Researcher: The target is serine--tRNA ligase from a Marine Group I thaumarchaeote: MKNRQRKNLRRQGAIERIEPTIEKYEKILPAEKELLKLMRKEKDLPPNNIPMMEKKIKQFEKKLERAKNTLENTKANLNG

The starting nanobody, numbered sequentially like the target, is: QVQLQESGGGLVQPGGSLRLSCAASGSGFTIHHMGWYRQDPGKGRELVALIDSYDFPDYAGSVKGRFTISRDNAKNTVYLEMSSLKPEDTAVYYCNAFATGPSGKFKLFWGQGTQVTVSS

Modeller: Nothing here is measured; all structures and effects on binding are computed predictions.

Researcher: Do H33→D in the binder's CDR1, with D52→N and Y54→D in CDR2, improve complementarity?

Modeller: Yes, predicted binding improves, and this becomes the current lead. D54 keeps tyrosine's contact with target I28 and adds a salt bridge to K24, while N52 removes a negative charge near target E32. D33 still touches target L35, but replaces a hydrogen bond to E32 with a like charge. The CDR2 gains may outweigh that, though no substitution is isolated.

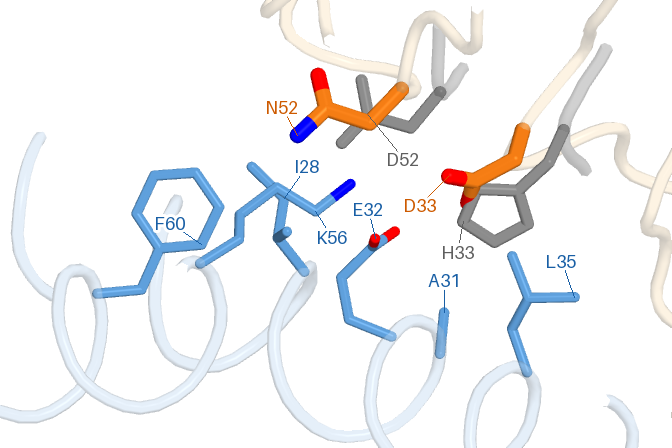
H33→D and D52→N, old side chains gray and new orange, with target I28, E32, L35 and K56 in blue. These views use one predicted model apiece and draw its polar contacts as dashes; the text follows the consensus of the predictions, so the two can differ.

Researcher: Is D54→Y, with F106→V in CDR3, favourable?

Modeller: No, it is predicted to be unfavourable. Tyrosine cannot keep the salt bridge to target K24, and valine offers less surface where F106 meets target A31 and E34. Either could matter, but the variant has no reliable pose.

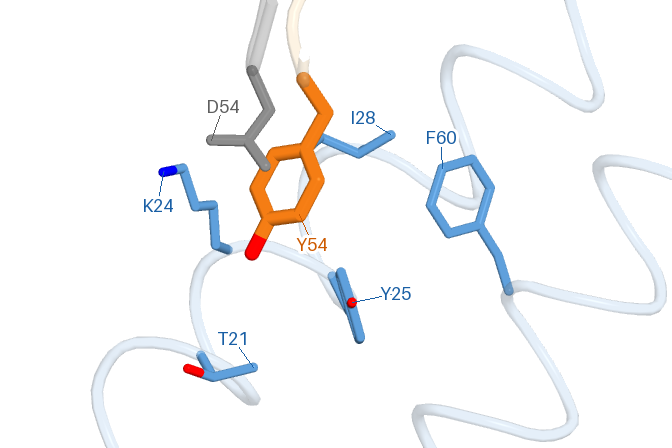
D54→Y beside target K24, Y25 and I28.

Researcher: If we make N52→G and F106→E, do we lose affinity?

Modeller: Yes, predicted affinity falls sharply, with no dependable binding arrangement. N52 only grazes the target, though glycine could loosen its loop. Glutamate at 106 would put a negative charge near target E34, plausibly replacing packing with repulsion.

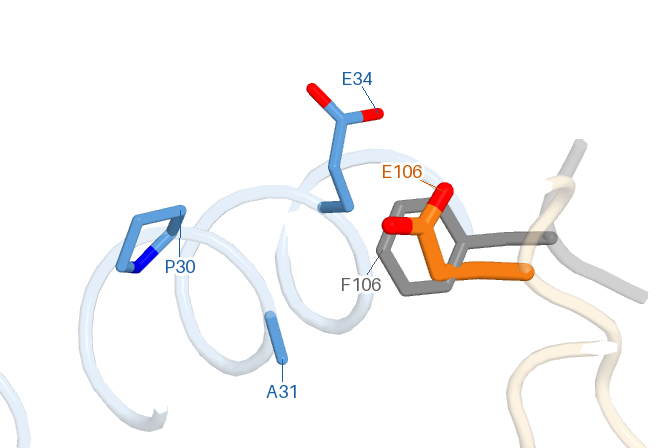
F106→E beside target P30, A31 and E34.

Researcher: Do D55→G and D58→S in CDR2 cost us anything?

Modeller: No, modelled binding improves, and both join the current lead. Position 55 has no consistent target contact before or after, and S58 touches target M52 as aspartate does. Two negative charges go, but the contacts don't explain the gain.

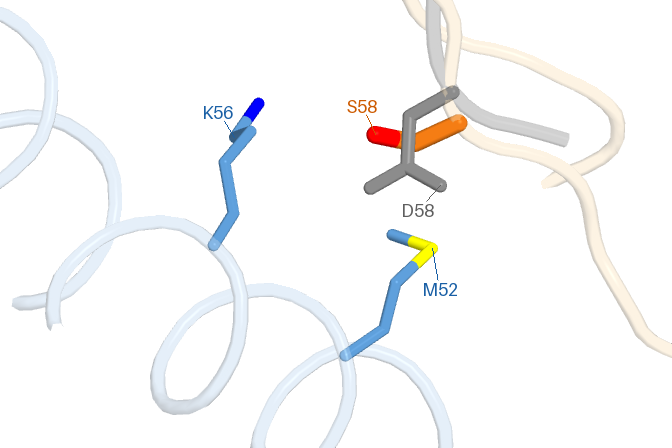
D58→S beside target M52 and K56.

Researcher: Does a variant with H32→Y, F56→Y and L108→T, one in each CDR, hold on more tightly?

Modeller: Seemingly not; its predicted grip loosens greatly. In the current lead, H32 meets target A31, F56 meets target K56 and F60, and L108 meets target L38. Added hydroxyls may suit this largely nonpolar packing poorly, but the new contacts are uncertain.

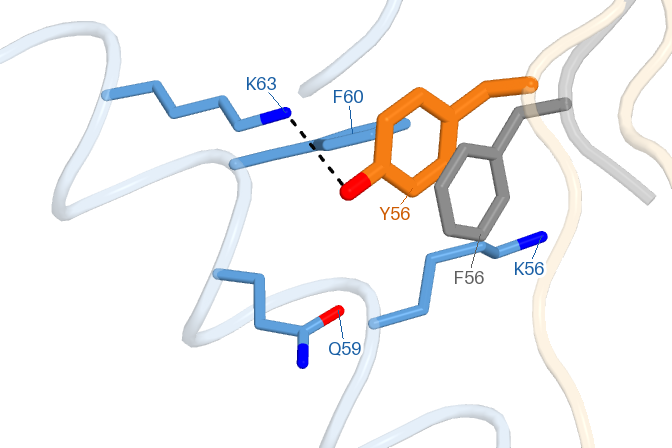
F56→Y beside target K56, Q59, F60 and K63.

Researcher: Do F98→L, F106→M and L108→N, all in CDR3, raise, lower or preserve binding?

Modeller: They lower predicted binding greatly, leaving no trustworthy pose. The original residues together cover target A31, E34, L35 and L38 along a helix. Removing two rings and making 108 polar probably erodes that hydrophobic cover.

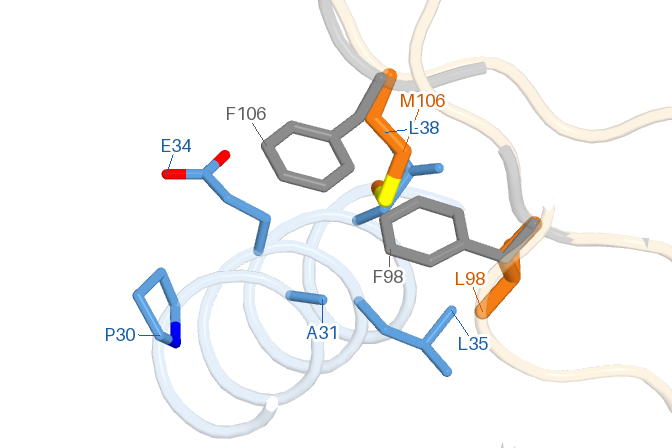
F98→L and F106→M beside target A31, E34, L35 and L38.

Researcher: Do L50→P, S58→Y and Y59→F in CDR2 improve the fit?

Modeller: No, computed binding worsens. P50 and F59 lose their predecessors' faint contacts, while Y58 stays against target M52. Elsewhere, F98 trades target A31 and E34 for M39, suggesting a shifted binder. Proline may distort the strand, though its effect isn't separable.

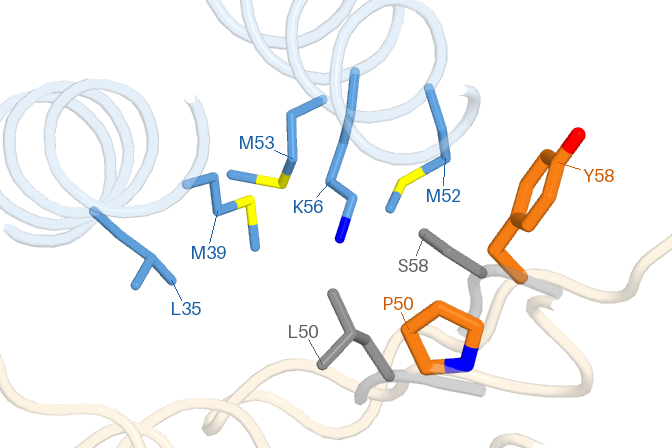
S58→Y and L50→P beside target L35, M39, M52 and M53.

Researcher: Is F98→Y alone a favourable change?

Modeller: No, the prediction is strongly unfavourable. F98 rests against target A31, E34, L35 and L38, whereas the tyrosine variant cannot be placed reliably. Only a hydroxyl is added, so this site probably lacks either room or a hydrogen-bond partner for it.

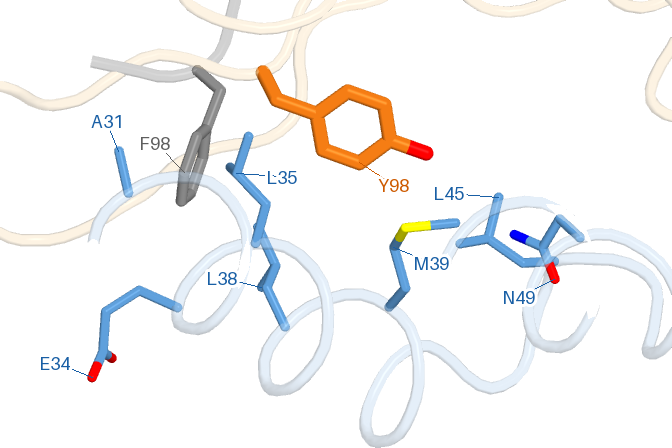
F98→Y beside target L35, L38, M39 and L45.

Researcher: With Y59→D and F98→N, do we lose affinity?

Modeller: Yes, expected affinity drops steeply, and no clear pose emerges. Y59 merely brushes target M52, so the likelier cause is putting a small polar amide where F98 lies against the target's leucines.

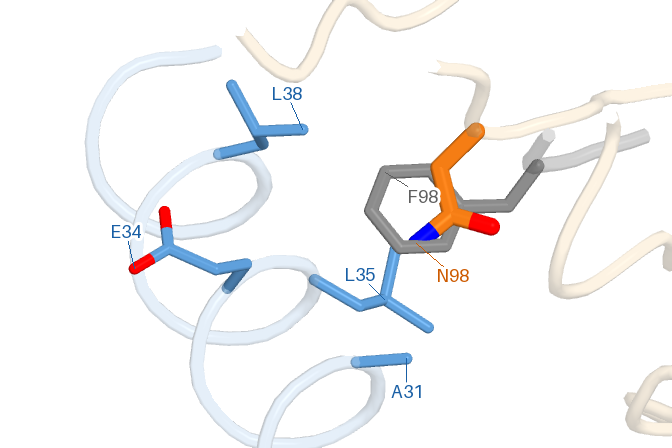
F98→N beside target A31, E34, L35 and L38.

Researcher: Does F98→R cost us any binding?

Modeller: Yes, the predicted loss is large. Arginine could in principle pair with target E34, but no convincing complex forms. Like the other replacements here, it presumably fails to reproduce phenylalanine's flat, nonpolar fit against target L35 and L38.

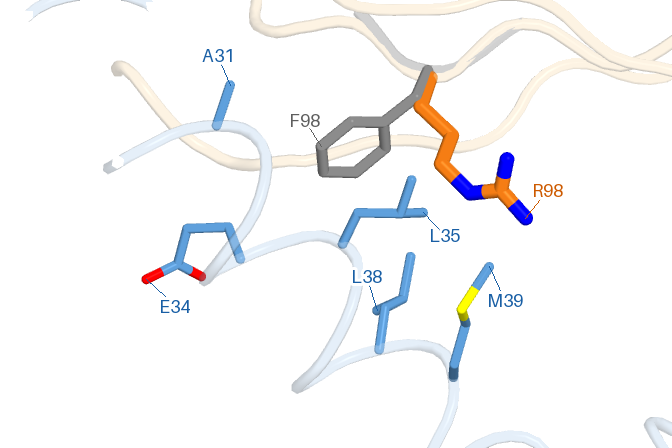
F98→R beside target E34, L35 and L38.

Researcher: Does the CDR2 variant with D54→N, F56→L and Y59→F grip more tightly?

Modeller: Seemingly not; its modelled grip loosens. N54 still touches target K24 and I28, but without the salt bridge. L56 gives up the ring's packing against target K56 and F60, only skimming Y25 and I28. Position 59 stays marginal, so the lost charge and ring are the likely causes.

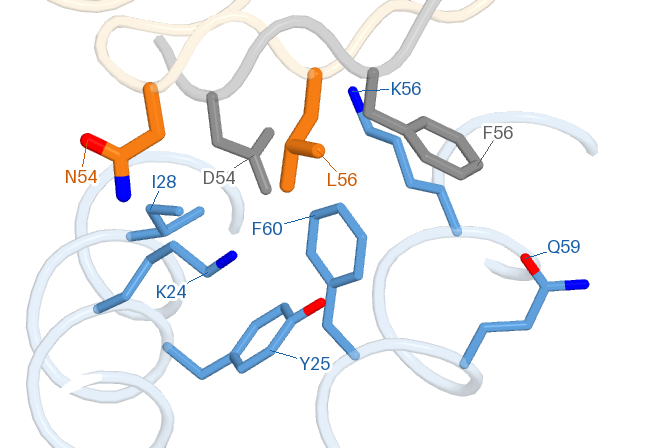
D54→N and F56→L beside target K24, I28, K56 and F60.

Researcher: Do D33→H, D54→F and S58→N raise, lower or preserve binding?

Modeller: They lower it markedly in the prediction. H33 regains its hydrogen bond to target E32, F54 lies against target K24, K27 and I28, and N58 keeps target M52. However, two of the current lead's salt bridges disappear: D33 to target K56, and D54 to target K24. Pairing with those lysines appears worth more than the added contacts.

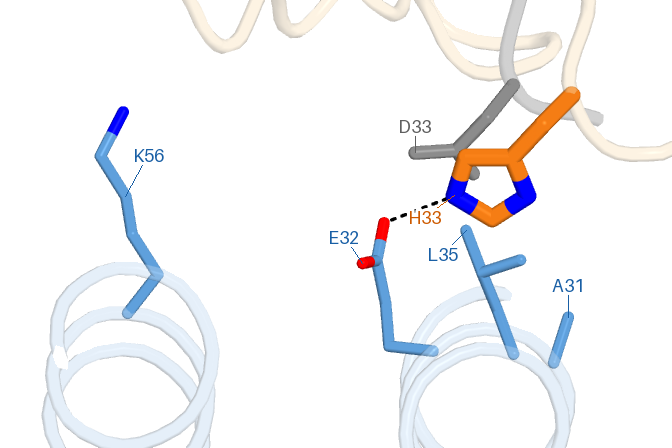
D33→H beside target A31, E32, L35 and K56.

Researcher: Does L108→V in CDR3 improve complementarity?

Modeller: Yes, predicted binding improves greatly, making this the current lead. Leucine touches target L38, whereas the shorter valine meets E42. Elsewhere, binder L50 gains packing against target M53 and K56, and framework L47 gains a backbone hydrogen bond to target N48, while H32 and F98 leave target A31. The smaller side chain may let the whole binder settle differently.

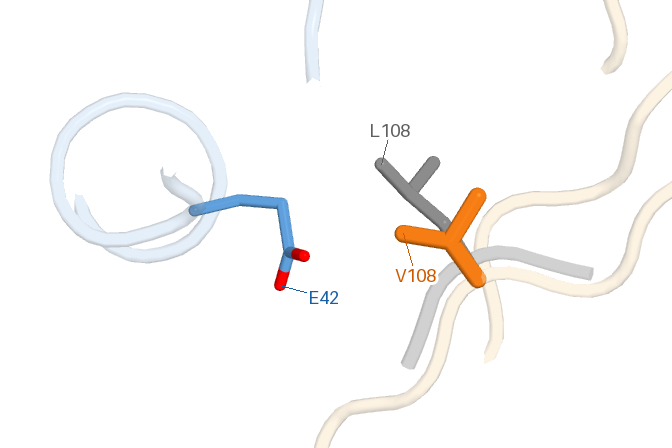
L108→V beside target E42.

Researcher: Is combining D33→Y, S58→T and V108→T favourable?

Modeller: No, it is predicted to be highly unfavourable, with no reliable placement. Tyrosine cannot keep D33's salt bridge to target K56. Threonine could disturb S58's hydrogen bond to the target M52 backbone, and at 108 it makes a valine-shaped side chain polar. This round cannot separate those effects.

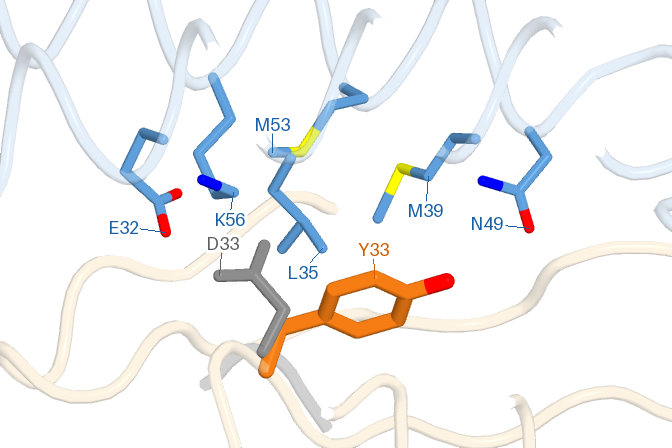
D33→Y beside target E32, L35, M53 and K56.

Researcher: If we make D33→P and S58→G, does affinity fall?

Modeller: Yes, computed affinity falls a long way, and the pose is unresolved. Proline removes the charge facing target K56, and glycine removes the hydroxyl near the target M52 backbone. Both could also change loop shape.

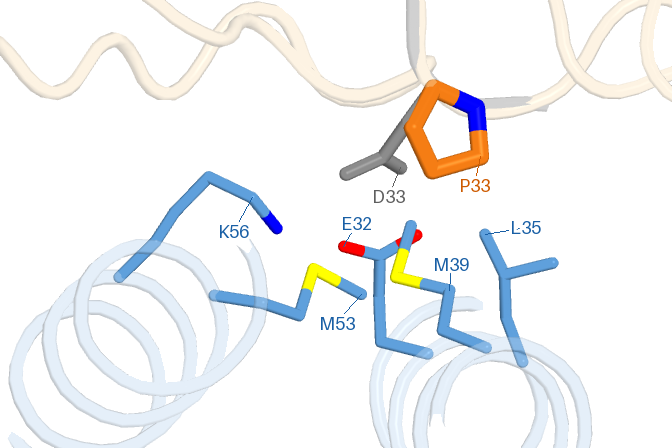
D33→P beside target E32, L35, M53 and K56.

Researcher: Do D54→F, S58→N and V108→L cost us anything?

Modeller: Yes, a great deal of predicted binding. In the current lead, D54 forms salt bridges with target K24 and K63 and a hydrogen bond with Y25; phenylalanine only rests against K24 and I28. N58 touches target M52 without serine's hydrogen bond. L108 returns to target L38 and L50 leaves target M53 and K56, suggesting the earlier resettling is undone.

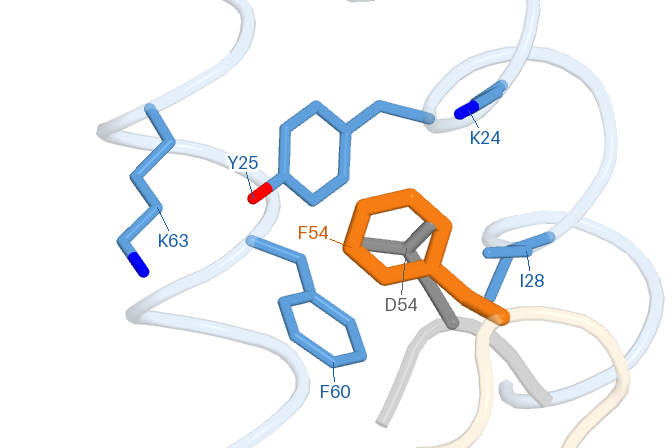
D54→F beside target K24, Y25, I28 and K63.

Researcher: Which design is best overall?

Modeller: The one carrying H33→D, D52→N, Y54→D, D55→G, D58→S and L108→V. It is predicted to bind far better than the start, with a confidently modelled interface.

Its sequence is: QVQLQESGGGLVQPGGSLRLSCAASGSGFTIHDMGWYRQDPGKGRELVALINSDGFPSYAGSVKGRFTISRDNAKNTVYLEMSSLKPEDTAVYYCNAFATGPSGKFKVFWGQGTQVTVSS

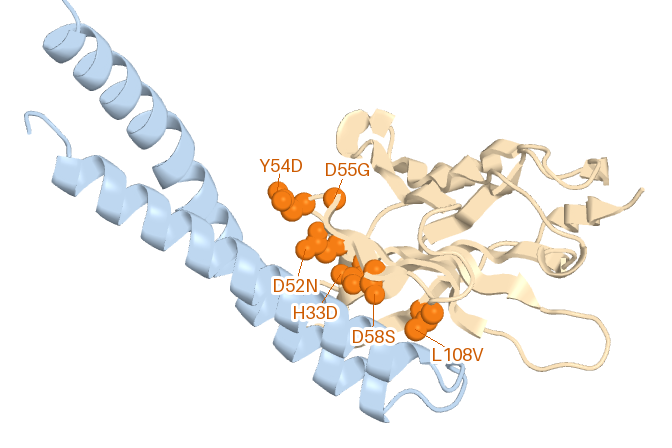
The final complex, target pale blue and binder pale orange, with side chains that differ from the start as orange spheres.

Researcher: What does this target want from a binder?

Modeller: The predictions favour short acidic side chains facing its lysines: D33 for target K56, and D54 for target K24 and K63. They also favour phenylalanines on its nonpolar surfaces, with F56 against target F60, F98 against target L35, M39 and L45, and F106 against target L35 and L38. Small residues suit two other positions: serine at 58 for the target M52 backbone, and valine rather than leucine at 108. Binder L50 adds packing, while framework Y37 and L47 hold the region around target N49.

They argue against adding polarity or charge at 98, trading either salt-bridging aspartate for a bulky neutral residue, and removing the phenylalanine rings. The evidence is clearest at 98 and 108, where single substitutions isolate the effect; the other preferences are inferred from combined changes and modelled contacts.